Editing a nanobody against TorD

The target was the chaperone protein TorD from Pasteurellaceae.

Target sequence: MINLTGEERVFLYTWFNNLLGNELSETQLQQYNSGMFQPLFELFKQLGFSNQIHALETALTELKDQPLNYLELAADYAQLFLLDSTSSALPYASAYLEQQQLQDNLQAMDKYLKQYHLAINKQKNEPSDHLCVYLEVLIKLIEQKSLAKQQQFIQQQLLSWLPEFIEKALKIKVKSQFYPQLLQLFFAFIQHDLADKN

Starting nanobody, numbered sequentially along the chain: QVQLQESGGGLVQAGGSLRLSCAASRSISTAINMNWYRQPPGMQRELVATIKRDGSTDYADSVKGRFTISRDRARNTVYLQMNSLKPEDTGVYYCNANYLNREENIVLEYWGQGTQVTVSS

The two are predicted to dock like this:
């Protein structure tokens, strides 16, 4: 079994944050098709995610020879995450938490954002309870090397709503398995990362 | 910013042995993999051997049983032990490594300058 360094964990959470925060661009899809990320996929396989990575590789292969494949992925991304709460799995804590649970989560996030001087992403105009903001806070906690705070944050601020988000997203019909498999890999990785700290 | 420096190449008679070394400027413990490639005269570069982060190894069919890749984390060095050398093993041998790069959030591939191995018949 291999152990990830803090810098490697920051890389992997940044990688997930980038892929889940915006649809995959034509340039990014070409980078995957060229094999640029094959060593990263190999690392995930060595971590125990061979099934999820094989499924992701299959989805990329199926897209490789399709005309306008990046537009198909952009449509999938919009269907999964960008429509309304009936049609999409909105990547916001407020879509899954209510009342005191939501208030406590948002208060904790506000404290972290102030503590780390994180500006809300002004160029994206994302609310402070967007998944990507949670990942930015987690990245800061990893960089500060506070293992107990990292575990507490994952359990209390993320896992309180992330399972419902993932479950809802996986029920939505999309054309490519790329994002469904990415979501499954992401959730499996968070669970693995939490377990290694205990 | 990773530098890889090969050494140990040279001229050897068929049936002989050589040991190649690749010294890395970054910890090899955090490399996703370390590889040896070779480029025979007039041919394309081909993968010869891989050592993965978990220590598992893989080899090209043409060298299985004759070549062994290994590493020494304390010396930050990867080795290729080449036994029972054949004229077909002649070429420039390159060390290769893949790392996660946190600053640019990409996977970076690094190459050494290569070391010549010549096997005379």
């Amino acid at each position: 079994m291999i152990n990830l360094t803090g810098e490697e964990r920051v890389f992997l959470y940044t990688w997930f944050n980038n892929l889940l925060g915006n649809e995959l661009s034509e340039t990014q899809l070409q980078q995957y098709n060229s094999g640029m990320f094959q060593p990263l996929f190999e690392l995930f396989k060595q971590l125990g995610f061979s099934n999820q990575i094989h499924a992701l590789e299959t989805a990329l292969t199926e897209l490789k020879d399709q005309p306008l494949n990046y537009l198909e992925l952009a449509a999938d991304y919009a269907q999964l995450f960008l429509l309304d709460s009936t049609s999409s799995a909105l990547p916001y804590a407020s879509a899954y938490l209510e009342q005191q649970q939501l208030q406590d989560n948002l208060q904790a996030m506000d404290k972290y954002l102030k503590q780390y001087h994180l500006a809300i992403n002004k160029q994206k105009n994302e609310p402070s309870d967007h998944l990507c903001v949670y990942l930015e806070v987690l990245i800061k906690l990893i960089e500060q090397k506070s293992l107990a705070k990292q575990q507490q944050f994952i359990q209390q601020q993320l896992l309180s709503w992330l399972p419902e988000f993932i479950e809802k997203a996986l029920k939505i019909k999309v054309k490519s398995q790329f994002y469904p498999q990415l979501l499954q890999l992401f959730f499996a990785f968070i669970q693995h990362d939490l377990a290694d700290k205990n | 910013q990773v530098q890889l420096q090969e050494s140990g190449g040279g001229l050897v008679q068929a049936g002989g042995s050589l040991r190649l070394s690749c010294a890395a400027s970054r910890s090899i413990s955090t490399a996703i993999n370390m590889n040896w490639y070779r480029q025979p005269p007039g041919m394309q570069r081909e993968l010869v051997a891989t050592i993965k982060r978990d220590g598992s190894t893989d080899y090209a069919d043409s060298v299985k049983g004759r070549f062994t890749i290994s590493r020494d984390r304390a010396r930050n060095t990867v080795y290729l032990q080449m036994n029972s050398l054949k004229p077909e093993d002649t070429g420039v041998y390159y060390c290769n490594a893949n790392y996660l790069n946190r600053e640019e959030n990409i996977v970076l591939e690094y190459w050494g300058q290569g070391t010549q191995v010549t096997v005379s018949s």

All structures were computed models of the target with the binder, and every binding outcome was a prediction drawn from them, not a measurement.

Round 1 tried D54H+L100Q, which was predicted to bind worse than the starting design. In the binder's CDR2, D54 had rested against target Q46 and hydrogen-bonded to it through its own backbone, while L100 in CDR3 had packed on target E8 and F11. The variant had no reliable pose. A polar glutamine may have suited the F11 ring less than leucine did, but the two edits could not be separated. The starting design remained the incumbent.

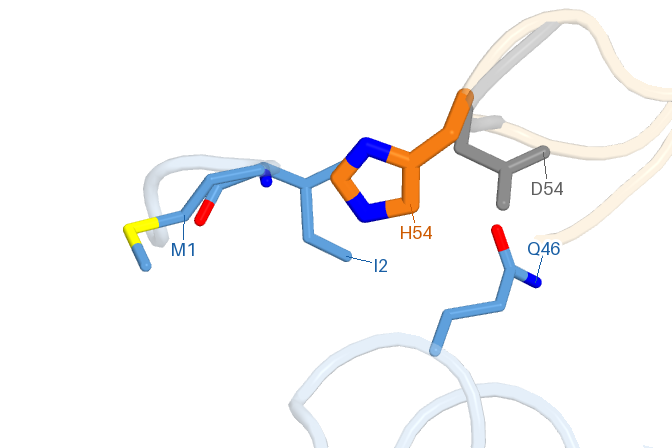
D54H laid onto the earlier pose near target M1, I2 and Q46, with the old side chain gray, the new one orange and target residues blue. These views use one predicted model apiece and draw its polar contacts as dashes; the text counts only contacts that most of the models share.

In round 2, I32Q+N101D was disfavored by the calculation and dropped. Binder I32, in CDR1, had sat on target P39 and L43, whereas N101 in CDR3 had only grazed target F11. The model could not place the variant with confidence. Putting an amide against a nonpolar patch was a plausible cost, though the new charge at 101 might also have mattered.

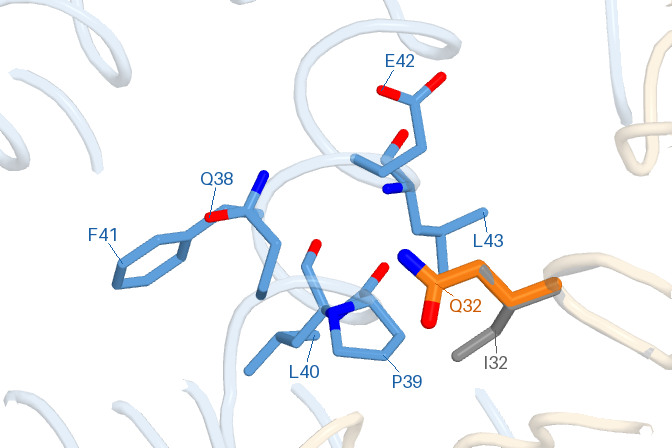
I32Q laid onto the earlier pose, with target P39, L40, E42 and L43.

Round 3, R53N+N98K, was expected to hurt and was not kept. R53 in the binder's CDR2 had packed on target I2, hydrogen-bonded to the backbone of N3 and formed a salt bridge with E8. Binder N98 in CDR3 had lain against target P39. No dependable pose emerged. Asparagine lacks arginine's reach and charge, and lysine brought a charge to a proline contact, so either edit could have been responsible.

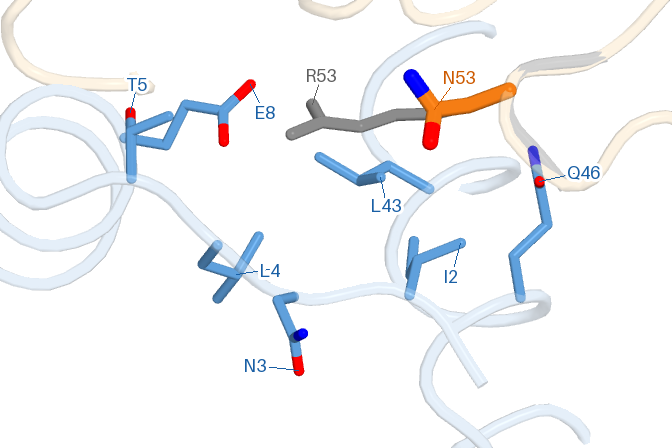
R53N laid onto the earlier pose, with target I2, N3, E8 and L43.

The calculation favored D54L+I106T in round 4, and this variant became the incumbent. Binder L54 packed on target I2 as well as Q46, although the backbone hydrogen bond was not seen in this model. In CDR3, I106 had scarcely reached target F11, but T106 settled against target M36. Its neighbor N105 gained a hydrogen bond to the backbone of target W15, while binder I32 lost target L43 and binder R53 lost target I2. The smaller threonine may have let CDR3 seat more closely, but this round alone could credit neither edit.

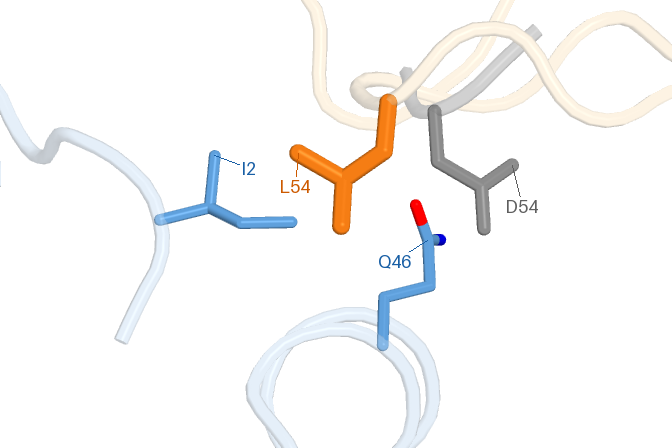
D54L with target I2 and Q46.

Round 5 brought L100I+T106L, a pair predicted to be harmful, so the incumbent stood. Binder L100 had packed on target F11 and T106 on target M36, and the variant's placement was uncertain. Both new residues were hydrophobic, which suggested that shape or size mattered here: isoleucine branches closer to the backbone than leucine, and leucine is larger than threonine.

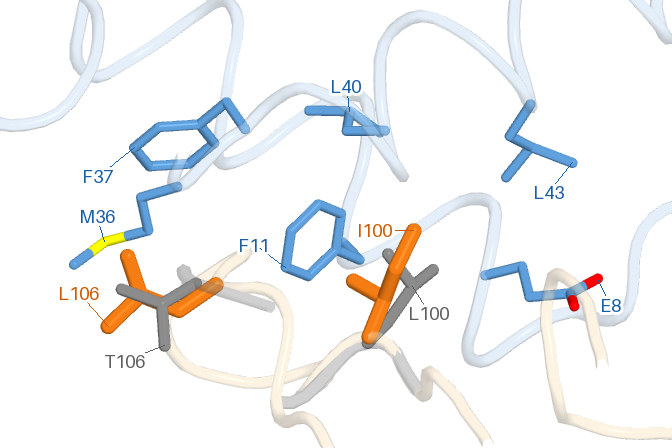
L100I+T106L laid onto the earlier pose, with target E8, F11, M36 and F37.

L54Y, in round 6, was predicted to bind much worse and was discarded. Binder L54 had touched target I2 and Q46, and with tyrosine there was no trustworthy pose. A rigid ring may have been too bulky for this spot by the target's N-terminus, a reading that also fitted the histidine in round 1.

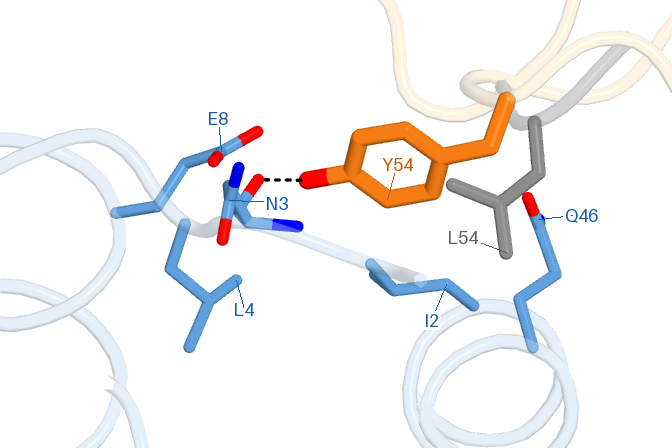
L54Y with target I2, N3, L4, E8 and Q46.

In round 7 the calculation strongly disfavored T106W, leaving the incumbent in place. The small binder T106 had fitted against target M36, and the tryptophan variant could not be positioned reliably. Methionine often packs well with aromatic rings, so lack of room seemed a likelier cause than incompatible chemistry.

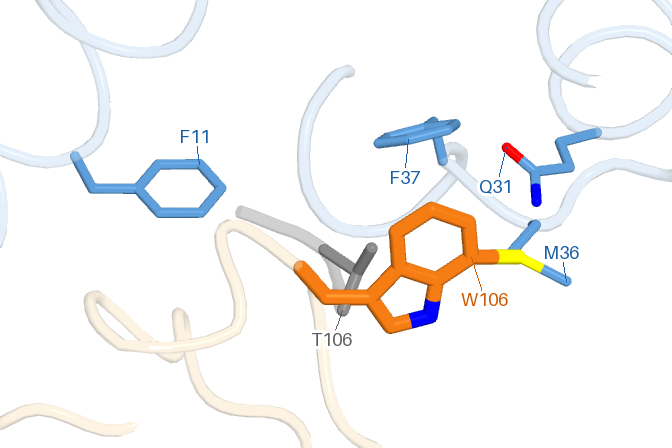
T106W with target F11, Q31, M36 and F37.

Round 8 tested T30I+N98I, which was predicted to bind worse and was set aside. Binder T30 in CDR1 had made no lasting contact, and I30 only brushed target T5 and E8. Binder I98 packed on target P39, as asparagine had. In CDR1, I32 regained target L43, and both N33 and the I32 backbone hydrogen-bonded to target Q46. However, binder N105 lost its packing on target T14 and its hydrogen bonds to the backbone of F11 and W15. The gains in CDR1 apparently did not repay the loosening of CDR3.

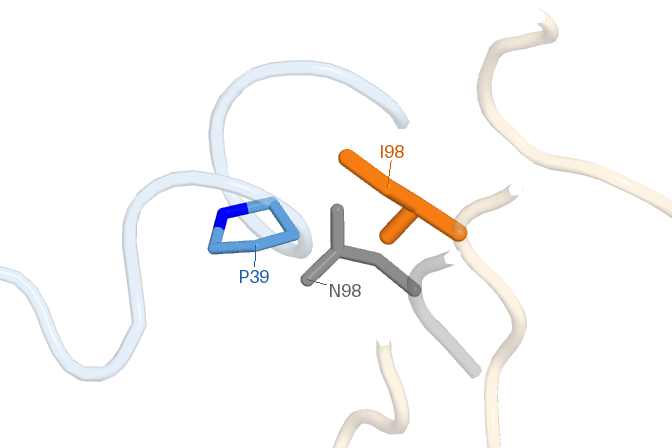
N98I with target P39.

N105R was expected to hurt badly in round 9 and was not carried forward. In the incumbent, binder N105 lay against target F11, T14 and W15, hydrogen-bonding to the backbone of F11 and W15 and also to N18. The arginine variant had no credible pose. A short amide can donate and accept hydrogen bonds close to a helix, and the long, charged arginine probably could not reproduce that fit.

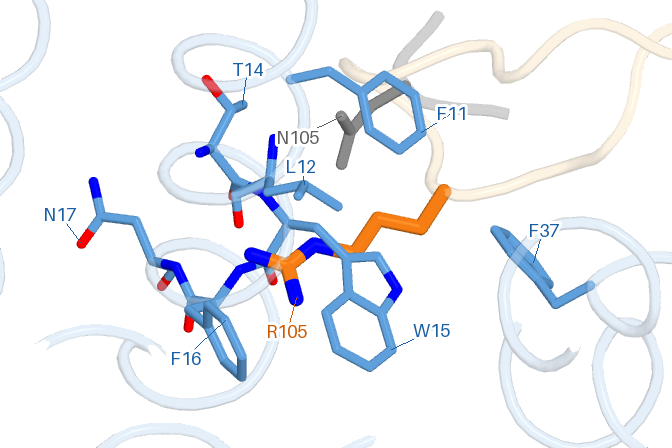
N105R laid onto the earlier pose, with target F11, T14, W15 and F37.

Round 10 made the edit R102K, which was predicted to be very harmful, and the incumbent was retained. R102 in the binder's CDR3 had packed on target E7 and V10 and formed a salt bridge with E143. Lysine preserved the charge, yet the pose became uncertain. The site therefore seemed to need more than a cation, perhaps arginine's extra reach or its flat guanidinium group, which can engage both oxygens of a carboxylate.

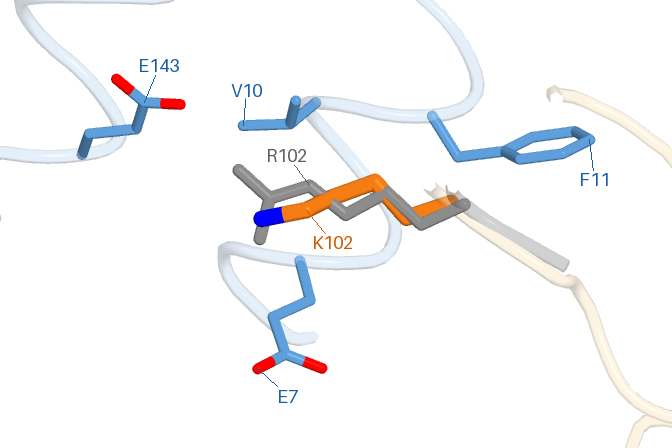
R102K with target E7, V10, F11 and E143.

Round 11, L100Y+T106V, was heavily disfavored by the calculation and dropped. The edits replaced the binder residues resting on target F11 and M36, respectively, and left no dependable pose. Tyrosine may have crowded F11, while valine kept threonine's shape but removed its hydroxyl. Their separate effects were unknown.

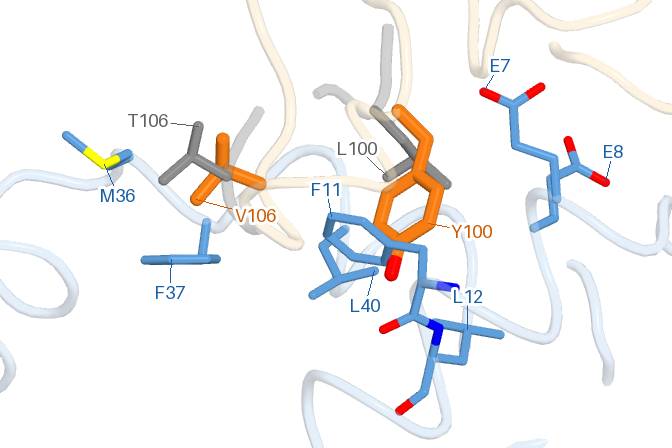
L100Y+T106V laid onto the earlier pose, with target E8, F11, M36 and F37.

In round 12, R102K+N105L was predicted to bind far worse, so the incumbent stayed. The edits altered both the binder's salt bridge to target E143 and its hydrogen bonding around target F11, W15 and N18, and the model found no convincing placement. Leucine has no side-chain hydrogen-bonding groups, but R102K had been very damaging on its own, so little could be concluded about N105L.

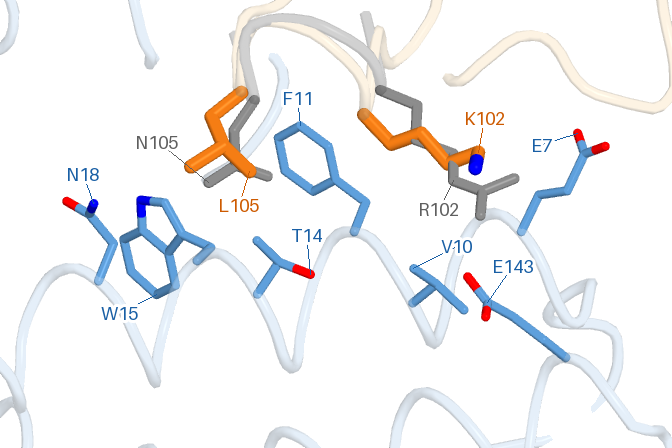
R102K+N105L with target V10, F11, T14, W15, N18 and E143.

Round 13 tried I32L, which was strongly favored by the calculation and became the incumbent. Binder I32 had been packing only on target P39, whereas L32 reached both P39 and L43. Binder V107 in CDR3 also gained contact with target F37. Leucine has the same volume as isoleucine but branches one carbon farther out, which probably let it span the nonpolar patch without unsettling CDR3.

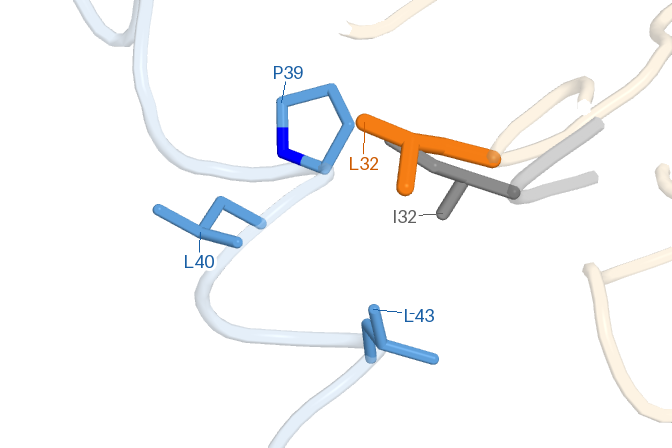
I32L with target P39, L40 and L43.

R102Q, in round 14, was expected to hurt greatly and was not kept. The salt bridge to target E143 disappeared and the pose shifted. Binder Q102 instead packed on target F11 and T14, hydrogen-bonded to the F11 backbone and used its own backbone to bond to N18. Binder L32 traded target L43 for F11 and L40, and binder N33 met target P39, while binder K52 and R53 lost target Q46 and L43, respectively. Together with the lysine result, this suggested that arginine helped hold the whole nanobody in register.

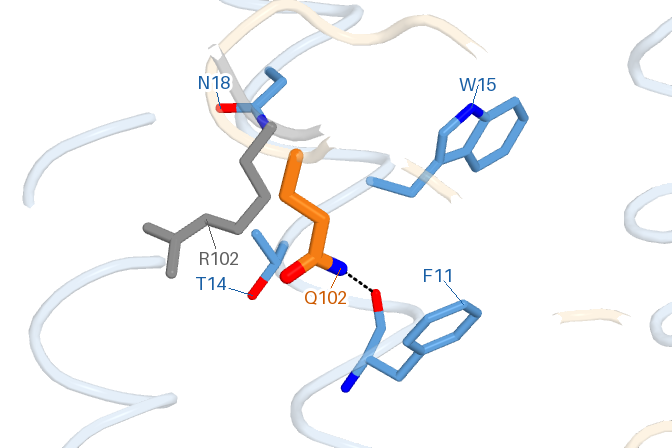
R102Q with the old binder laid onto the new pose, near target F11, T14, W15 and N18.

In round 15, N105G was predicted to be very harmful, and the incumbent was unchanged. The binder's contacts from this position to target F11, T14, W15 and N18 gave way to a backbone hydrogen bond from G105 to target Q28. CDR2 changed too: R53 gained packing on target E8 but lost L43, K52 lost its packing on target Q46, and the L54 backbone lost a hydrogen bond to Q46 that was present in the incumbent. With both glycine and arginine disfavored, the size and hydrogen bonding of asparagine appeared important.

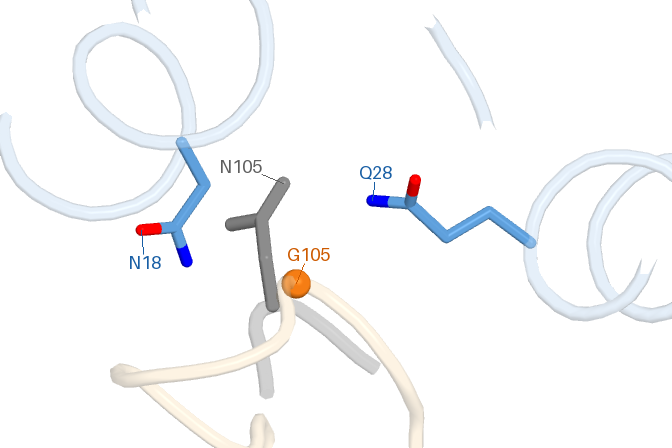
N105G with the old binder laid onto the new pose, near target N18 and Q28.

The calculation strongly disfavored N98M in round 16, and the edit was discarded. Binder N98 had packed on target P39, and the methionine variant had no reliable pose. That modest contact did not explain so large an effect. Asparagine may have supported the shape of CDR3 or simply fitted a tight space, either of which would agree with the earlier lysine and isoleucine variants.

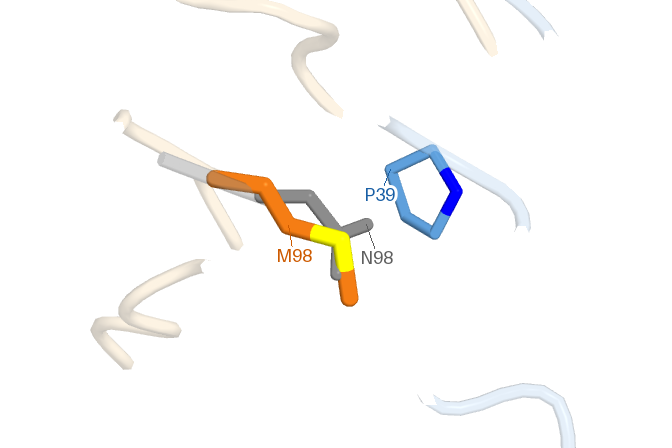
N98M with target P39.

Round 17 restored the original aspartate with L54D, which was predicted to be helpful and gave a new incumbent. Like leucine, binder D54 packed on target I2 and Q46 and hydrogen-bonded to Q46 through its backbone. Binder R53 recovered its packing on target I2. Aspartate may have suited a partly exposed position or steadied the neighboring arginine. The result also hinted that I106T had supplied the gain in round 4, although position 32 had changed in between.

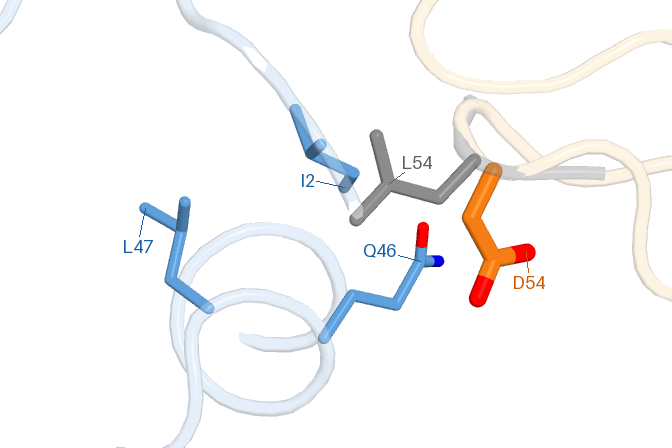
L54D with target I2, Q46 and L47.

In round 18, L32F+N101V was predicted to bind much worse and was dropped. Binder L32 had covered target P39 and L43, and N101 had made only glancing contact with target F11. The variant could not be placed confidently. Phenylalanine may have overfilled the patch, or valine may have disturbed the CDR3 backbone, and neither edit was tested alone.

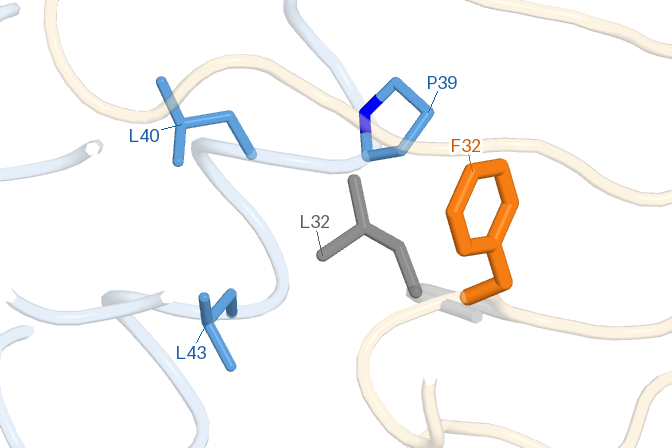
L32F laid onto the earlier pose, with target P39, L40 and L43.

The best design overall was the incumbent from round 17, which differed from the start by I32L+I106T. It had a confidently modeled interface and was predicted to bind far better than the starting nanobody.

Final sequence: QVQLQESGGGLVQAGGSLRLSCAASRSISTALNMNWYRQPPGMQRELVATIKRDGSTDYADSVKGRFTISRDRARNTVYLQMNSLKPEDTGVYYCNANYLNREENTVLEYWGQGTQVTVSS

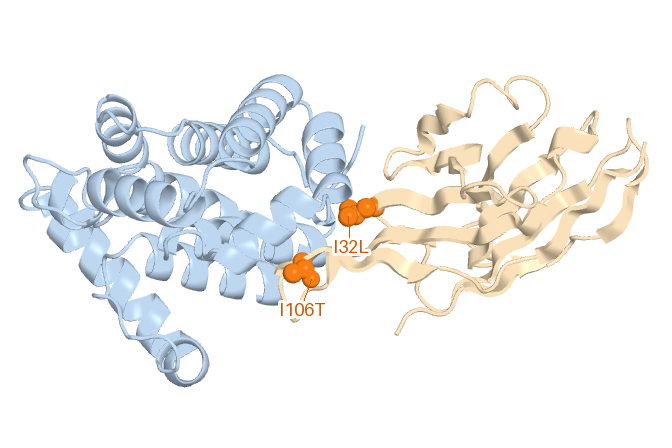
The whole final complex, with the target pale blue, the binder pale orange and the side chains changed by I32L+I106T as orange spheres.

Against this face of TorD, the predictions favored closely fitting, small to medium side chains on the nonpolar surface. Leucine at binder 32 covered target P39 and L43 and was the clearest single gain. Binder T106 and V107 lay on target M36 and F37, with V107 and N98 also touching target P39. Binder L100 packed on target E8 and F11, although its replacements were only tested alongside other edits.

For the polar contacts, the predictions favored arginine at binder 102, paired with target E143, and asparagine at binder 105, hydrogen-bonded to target N18 and the backbone of F11 and W15. In CDR2 they preferred aspartate at 54, beside target I2 and Q46. The modeled interface also kept salt bridges from binder K52 to target E42 and from binder R53 to target E8, though neither was probed in isolation.

The predictions argued against large aromatic rings at binder 54 and 106, methionine at 98, and any of the tested replacements for R102 or N105, including the charge-preserving lysine at 102. They favored refining shape on the nonpolar patch while leaving the polar anchors of CDR3 intact.